Student: The target is a RimI-like acetylase from Kribbella, with this sequence: MQIRSYVDADLARLIDLTIDTFGPFFEDSFRPLVGETIFTRQHGDWRGDYHQEVAGLHDPAQHKYVAIAEENGVLLGYVAWNVEPARSKGTVALLAVSAAYRRSNAGTALCEHAFEAMRAAHAEYVEIGTGGDDFHAPARAFYESLGCVKLPLAVYFREL

The starting binder is a nanobody, numbered sequentially rather than by an antibody scheme: EVQLVESGGGLVQPGGSLRLSCAASGRTGSIRETGWFRQAPGKGRELVASIKRLLGTTYYPDSVEGRFTISRDNAKRMVYLQMNSLRAEDTAVYYCAAIRWFISWGNYSYWGQGTQVTVSS

Computed backbone of the complex, before any changes:
């Protein structure tokens, strides 16, 4: 397994992996949970949102970076992070690991790569976000295994 | 999609004040955080204020703390930047930007077109 910096040729593969990884949350978890009205108003175009989001993840002039985990030309996953030097703060914006290759330590290696880059940029802490619902339970367990401390939050919806 | 439109920029003398407005439309209920950025010619974008939706927590870099105040009116779907004690170095295009729930964490993905603020004698 090799970790390397993003190049523009990676964009299409990262978009596909992002949609495959997180699309099930929107369609199979969020949509049935909140119903059609709330889903449409919140995330009715989540595919388009990810096309825009992933294209903007790598921008070193804005302290935004992407690293790729790859093995034998196969994309295992990626991490997107940013640093706010004035706040000495790092943020993991997205982490996606291919379902077919989750038996590896790709997620851990990607996060540790991002954490080391944040330390080199003098960040004193990192903020990572994930959901509190069942779809995100593996992500919560993963970040806790890395020693992250959870601040639980809740968002409520009601159709009027 | 979320659309953001800034207004309120203009020409002001040093020591003066301006209030910028950011009108949000579309799927605004999905906004987790709104920020104001500025970009002077030939420079990168700089965050000058942010406000989180749930707790209302604000952030300011040292360069503007005590002079700039971000606030929000959820009923009107508006976010404001009150800029006081303006200096020539505050001259820039000011952008409103937003982060949405569940798309990513901490990445500003939605941007307005910008509004020019010019501070000169």
């Amino acid at each position: 397994m090799q970790i390397r910096s993003y190049v523009d040729a990676d964009l299409a593969r990262l978009i596909d992996l992002t949609i495959d990884t997180f699309g099930p949350f929107f369609e199979d978890s969020f949509r049935p949970l909140v119903g059609e009205t709330i889903f449409t108003r919140q995330h009715g175009d989540w595919r388009g949102d990810y096309h825009q989001e992933v294209a903007g993840l790598h921008d070193p002039a804005q302290h935004k970076y992407v690293a790729i985990a790859e093995e034998n030309g196969v994309l295992l996953g990626y991490v997107a992070w940013n640093v706010e030097p004035a706040r000495s703060k790092g943020t993991v914006a997205l982490l996606a690991v291919s379902a077919a290759y989750r038996r590896s330590n790709a997620g851990t290696a990607l996060c540790e790569h991002a954490f080391e880059a944040m330390r080199a940029a003098h960040a004193e802490y990192v903020e990572i976000g994930t959901g509190g619902d069942d779809f995100h339970a593996p992500a919560r367990a993963f970040y806790e295994s890395l020693g992250c401390v959870k601040l639980p939050l809740a968002v409520y919806f009601r159709e009027l | 999609e979320v659309q953001l439109v800034e207004s309120g920029g203009g020409l002001v003398q040093p020591g003066g004040s301006l209030r910028l407005s950011c009108a949000a439309s579309g799927r605004t209920g999905s906004i987790r955080e709104t920020g104001w950025f500025r970009q002077a010619p030939g420079k990168g974008r700089e965050l000058v204020a942010s406000i989180k939706r749930l707790l209302g927590t604000t952030y300011y870099p040292d360069s503007v703390e005590g002079r700039f105040t971000i606030s929000r009116d959820n009923a009107k779907r508006m976010v404001y930047l009150q800029m006081n004690s303006l200096r020539a170095e505050d001259t820039a295009v000011y952008y409103c930007a937003a982060i949405r729930w569940f798309i990513s964490w901490g990445n500003y993905s939605y941007w307005g077109q910008g509004t020019q603020v010019t501070v000169s004698s």

Where do they meet?

Tutor: The nanobody's CDR3 loop lies against the target's helical residues Phe26, Asp49, Tyr50 and Glu53 and strand residues Ala93 and Leu94. CDR1 sits by the target's Gln42, and CDR2 near its Arg87 and Val155. Every structure and effect here is a prediction, with no measurement behind it.

Student: Each step alters the binder's best version so far, the parent sequence. Does the Ser104→Glu variant hold the target more tightly?

Tutor: Seemingly not; its predicted grip loosens greatly. Ser104, in CDR3, hydrogen-bonds to the target's Glu53 and rests against Ala93 and Leu94. Glutamate yields no reliable pose, probably because it crowds a negative charge against another.

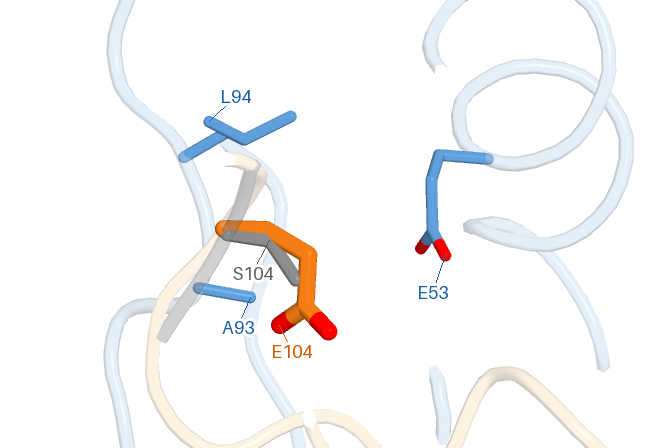
Ser104→Glu, with the old side chain gray, the new one orange, and the target's Glu53, Ala93 and Leu94 blue. Throughout, dashed lines are the polar contacts of just the one model drawn; the discussion ignores those that don't recur across predictions.

Student: Tell me whether Gly106→Thr leaves binding better or worse.

Tutor: Neither; predicted binding is about equal. This CDR3 glycine bonds through its backbone to the target's Asn82, whereas threonine bonds to Thr91. The binder's Trp105 loses its backbone pairing with the target's Ala93, so gains and losses may cancel.

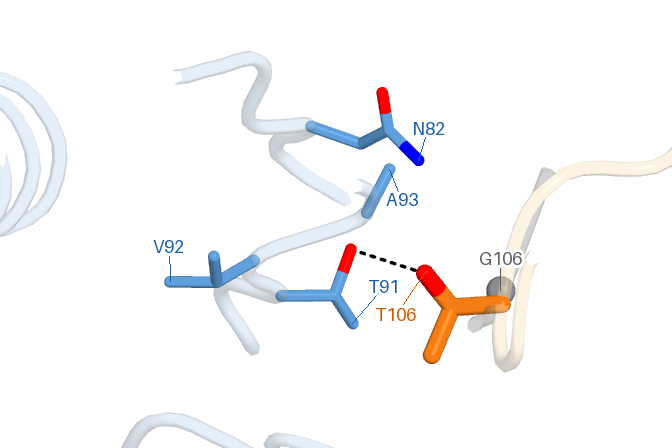
Gly106→Thr near the target's Asn82, Thr91 and Ala93.

Student: Give a verdict on Ile103→Trp: tighter, looser or the same?

Tutor: Much looser, by prediction. Ile103, in CDR3, nestles among the target's Phe26, His43, Asp49, Tyr50 and Glu53. With tryptophan, no dependable pose emerges, suggesting that its double ring is too bulky for this pocket.

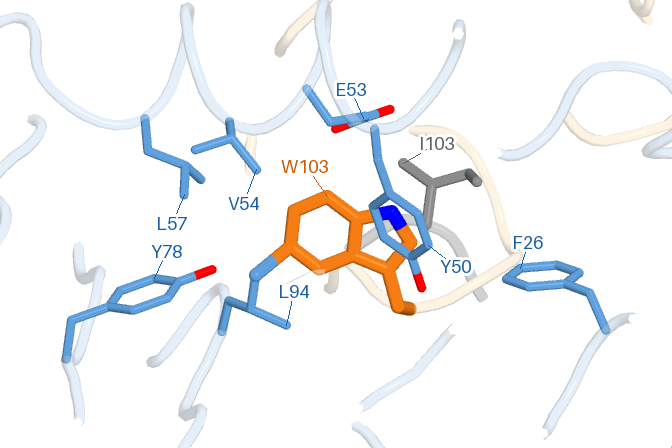
Ile103→Trp near the target's Phe26, Tyr50 and Glu53.

Student: How does Arg27→Ala fare against the parent sequence?

Tutor: About equally, in the model. Arg27, in CDR1, hydrogen-bonds to the backbone of the target's Thr40 and lies against Arg41 and Gly44. Alanine only grazes Arg41 and Gln42, so the arginine's contacts appear to add little.

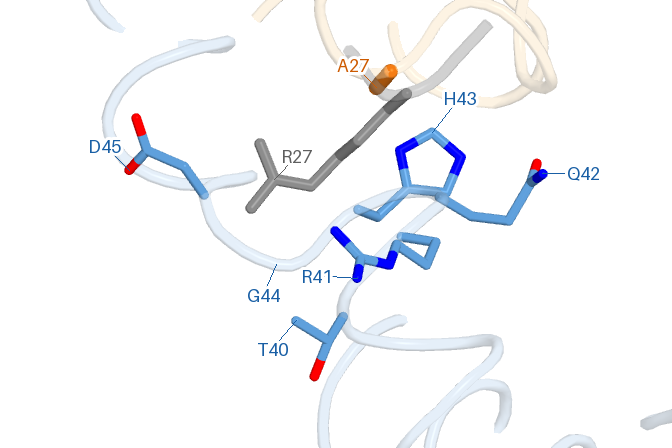
Arg27→Ala beside the target's Thr40, Arg41 and Gly44.

Student: Does Ile103→Lys tighten the hold?

Tutor: Seemingly not; the predicted hold is far weaker, with no trustworthy pose. The target's Asp49 and Glu53 are close, but burying a charge where isoleucine meets Phe26 and Tyr50 probably costs more than they repay.

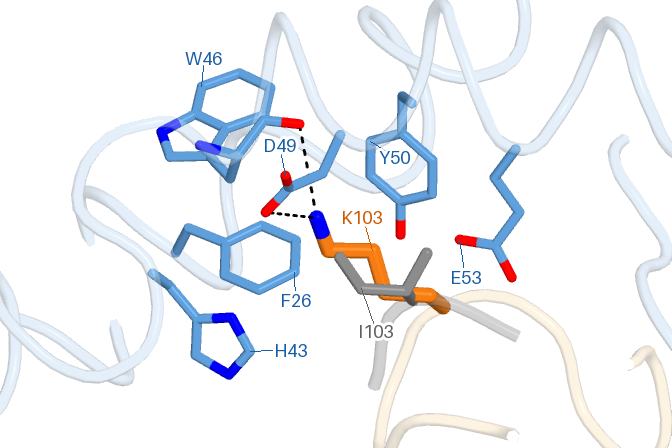
Ile103→Lys among the target's Phe26, Asp49, Tyr50 and Glu53.

Student: Is binding better or worse with Ile103→Leu?

Tutor: Better, as predicted, and this becomes the parent sequence. Leucine touches the same target residues and keeps the backbone hydrogen bond to Tyr50, while the binder's Tyr110 gains a bond to the target's Glu53. Branching farther from the backbone may fit the same hydrophobic volume in more comfortably.

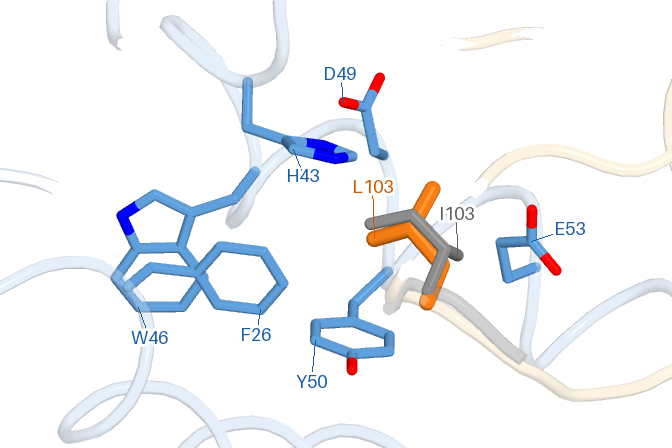
Ile103→Leu among the target's Phe26, His43, Tyr50 and Glu53.

Student: And your verdict on Leu103→Phe?

Tutor: Looser, computationally. The ring reaches the target's Trp46 as well, but the backbone bond to Tyr50 disappears, as does the one from the binder's Trp101 to the target's His43. Extra bulk may push the loop out of position.

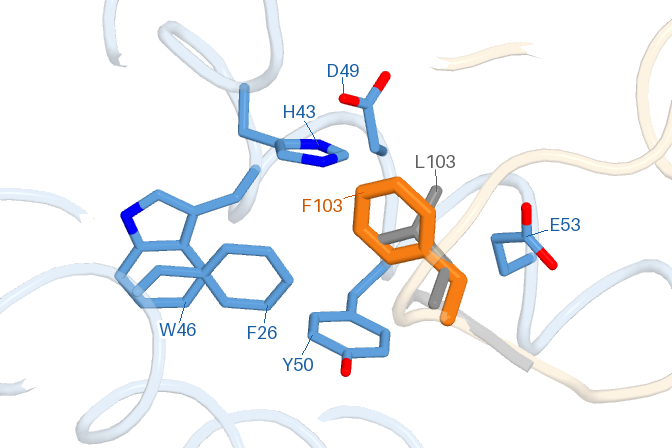
Leu103→Phe near the target's His43, Trp46 and Tyr50.

Student: Could you describe how Tyr108→Phe fares?

Tutor: It is expected to fare about equally. This CDR3 tyrosine bonds to the target's Lys64 through its backbone, and phenylalanine just brushes that lysine. The missing hydroxyl has no evident partner on the target, which may explain the indifference.

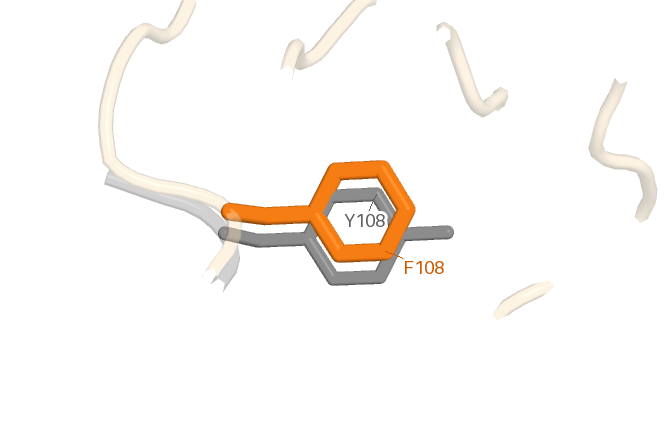
Tyr108→Phe, with no target residue near enough to draw.

Student: Does the Phe102→Gly variant grip more tightly?

Tutor: Seemingly yes, in the model, so it is carried forward. Phe102, in CDR3, presses against the target's Phe25, Phe26, Phe30 and His43, while glycine makes scant contact. The neighboring Trp101 now lies against the target's His43 and leaves Val155. Lost packing doesn't explain a gain, but extra room or flexibility may let the loop settle better.

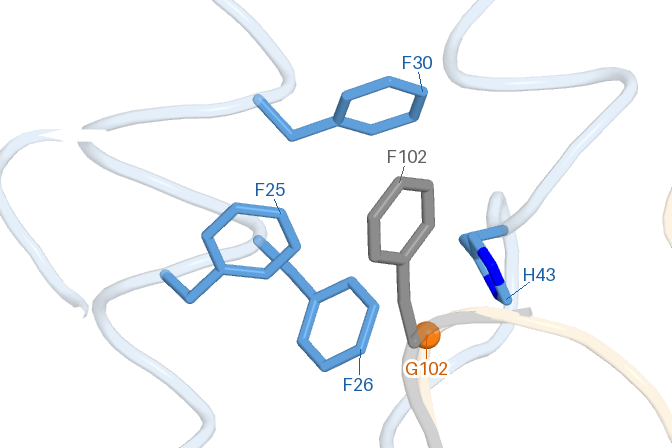
Phe102→Gly near the target's Phe25, Phe26, Phe30 and His43.

Student: Tell me whether Ser30→Gly makes binding better or worse.

Tutor: Worse, the prediction says. Ser30, in CDR1, rests on the target's Gln42, which glycine hardly reaches. The binder's Arg27 also trades its bond to the target's Thr40 for a salt bridge with Asp49. Serine may help hold this loop in shape.

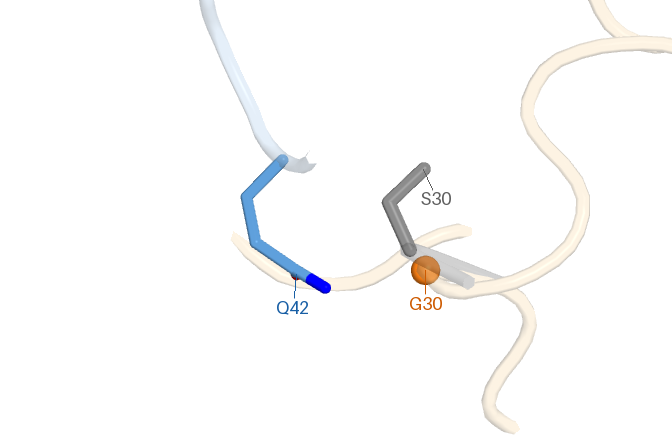
Ser30→Gly beside the target's Gln42.

Student: Tighter, looser or the same for Ser104→Gly?

Tutor: Predicted to be far looser. Glycine bonds to the target's Glu53 through its backbone, but has no hydroxyl and gives up serine's contact with Ala93 and Leu94. The binder's Leu103 also loses its bond to the target's Tyr50. Together with the glutamate result, this suggests a snug spot for a small polar side chain.

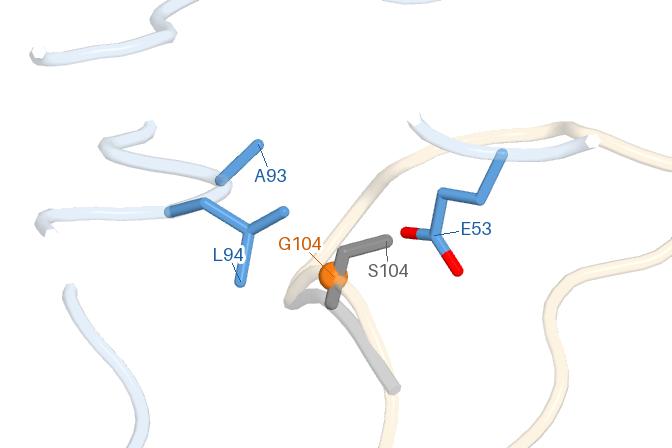
Ser104→Gly beside the target's Glu53, Ala93 and Leu94.

Student: How does Leu54→Trp compare with the parent sequence?

Tutor: It fares better in the model and becomes the new parent sequence. By this step Leu54, in CDR2, has no consistent contact with the target. Tryptophan lies against the target's Val155, its broad ring plausibly covering a hydrophobic surface that leucine struggles to reach.

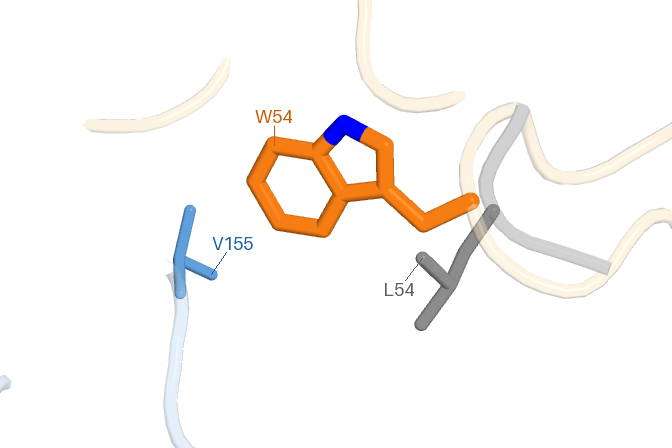
Leu54→Trp beside the target's Val155.

Student: Does Arg100→Lys give a tighter hold?

Tutor: Seemingly not; the predicted grip stays similar, so arginine remains. Arg100, in CDR3, forms a salt bridge with the target's Asp49 and a hydrogen bond to the backbone of Gln42. Lysine keeps the salt bridge, and the binder's Ser30 picks up a bond to that backbone. Keeping the charge may be enough.

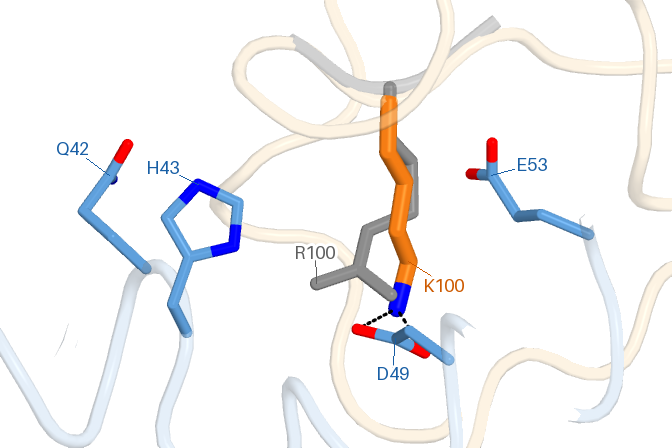
Arg100→Lys near the target's Gln42 and Asp49.

Student: Does Tyr59→Asp leave binding better or worse?

Tutor: Worse, by prediction. Tyr59, in CDR2, lies against the target's Arg87. Aspartate keeps that contact and adds a salt bridge, but a charge pair competing with water may be worth less than an aromatic face against arginine.

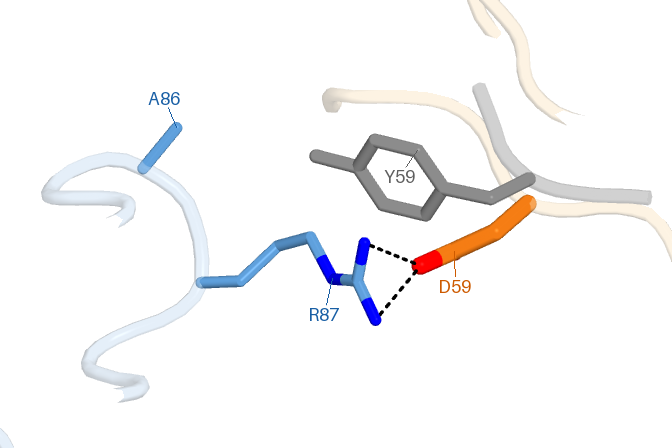
Tyr59→Asp beside the target's Ala86 and Arg87.

Student: What is the verdict on Tyr59→His?

Tutor: Looser, as modelled. Histidine still touches the target's Arg87, but its smaller, more polar ring may be a poorer partner than tyrosine's. The binder's Lys52 also ends up near the target's like-charged Lys89.

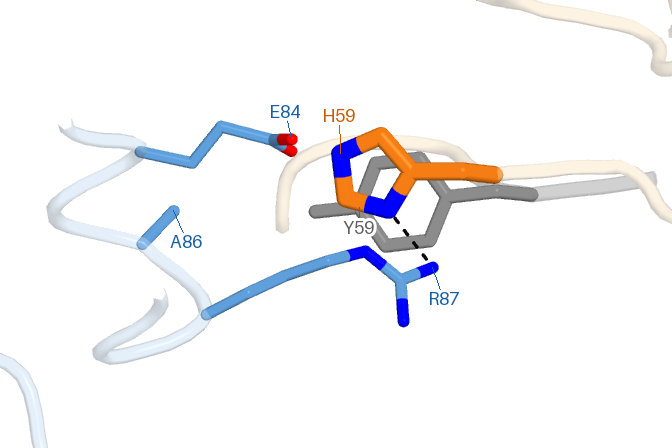
Tyr59→His near the target's Glu84, Ala86 and Arg87.

Student: Briefly, how does Arg100→Leu fare?

Tutor: It is predicted to fare worse. Leucine scarcely meets the target's Asp49 and can form neither of arginine's bonds. The binder's Arg27 bridges to Asp49 instead, abandoning the target's Thr40, which apparently compensates only in part.

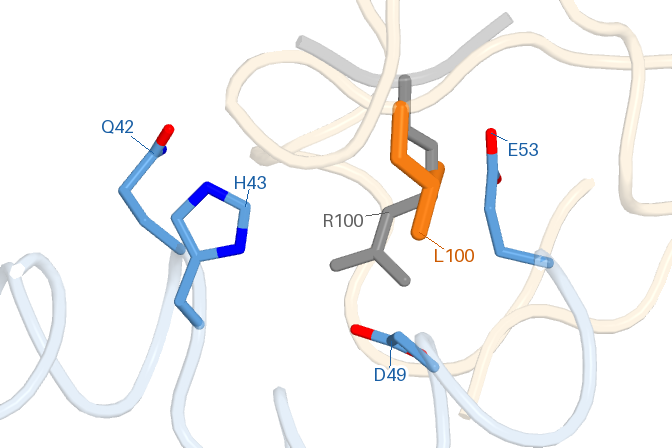
Arg100→Leu near the target's Gln42 and Asp49.

Student: Does the Arg100→His variant hold on more tightly?

Tutor: Seemingly not; its computed grip loosens sharply. Histidine, shorter and mostly uncharged, only skims the target's His43 and Asp49, and the salt bridge is gone. The binder's Trp101 also loses contact with the target's Phe25.

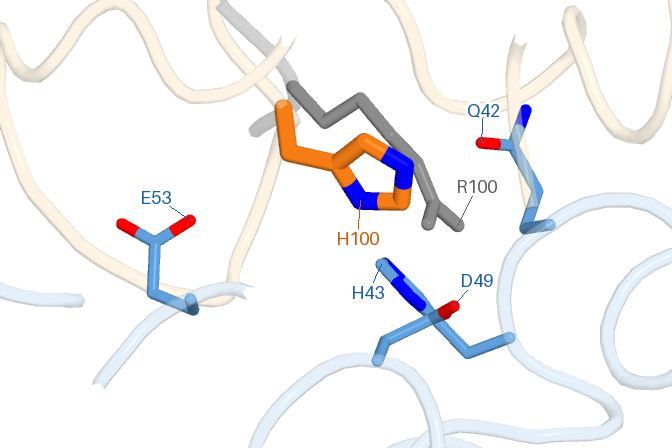
Arg100→His near the target's His43 and Asp49.

Student: Is binding better or worse with Arg100→Gln?

Tutor: Far worse, by prediction, with no reliable pose. Glutamine can hydrogen-bond but cannot balance the charge of the target's Asp49. Among the replacements here only lysine keeps pace with arginine, which points to a need for positive charge.

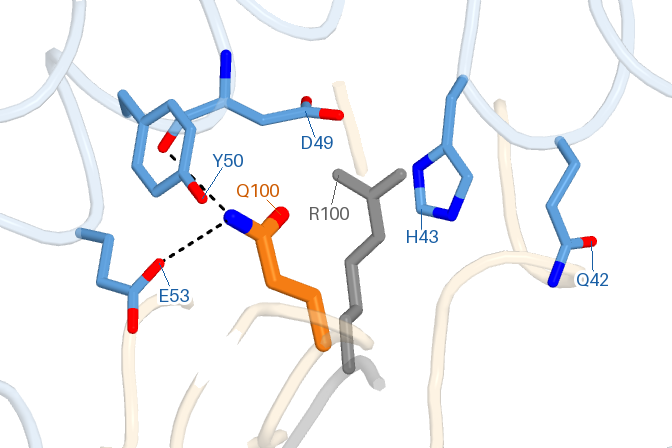
Arg100→Gln near the target's Gln42, His43 and Asp49.

Student: Which design is best overall?

Tutor: The one combining Ile103→Leu, Phe102→Gly and Leu54→Trp. It has a confidently modelled interface and is predicted to bind far better than the starting nanobody. Its sequence is: EVQLVESGGGLVQPGGSLRLSCAASGRTGSIRETGWFRQAPGKGRELVASIKRWLGTTYYPDSVEGRFTISRDNAKRMVYLQMNSLRAEDTAVYYCAAIRWGLSWGNYSYWGQGTQVTVSS

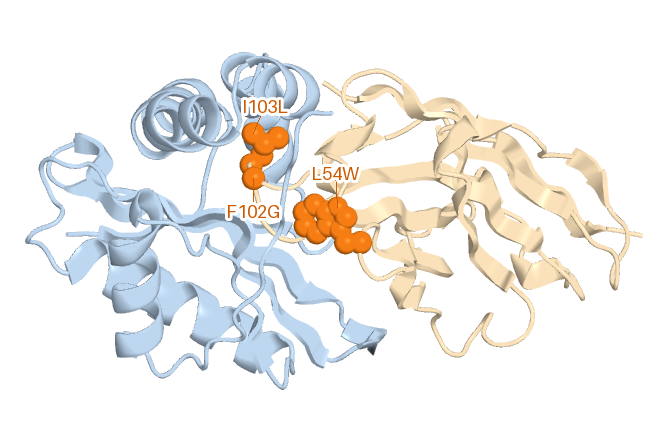
The final complex, with the target pale blue, the binder pale orange and the changed side chains as orange spheres.

Student: So what does this target want from a binder?

Tutor: The predictions favor an interface centered on CDR3: a long, positive side chain at 100 for the target's Asp49, leucine at 103 in the pocket by Phe26 and Tyr50, and serine at 104 for Glu53. Glycine is preferred to phenylalanine at 102. The binder's Trp101 and Trp105 also make extensive contacts, though neither is varied here.

Outside CDR3, they favor tryptophan at 54 against the target's Val155, tyrosine at 59 against Arg87, and serine at 30 against Gln42. Binder positions 27, 106 and 108 tolerate the replacements tried. Avoid neutral residues at 100, aromatic rings or lysine at 103, glutamate or glycine at 104, aspartate or histidine at 59, and glycine at 30.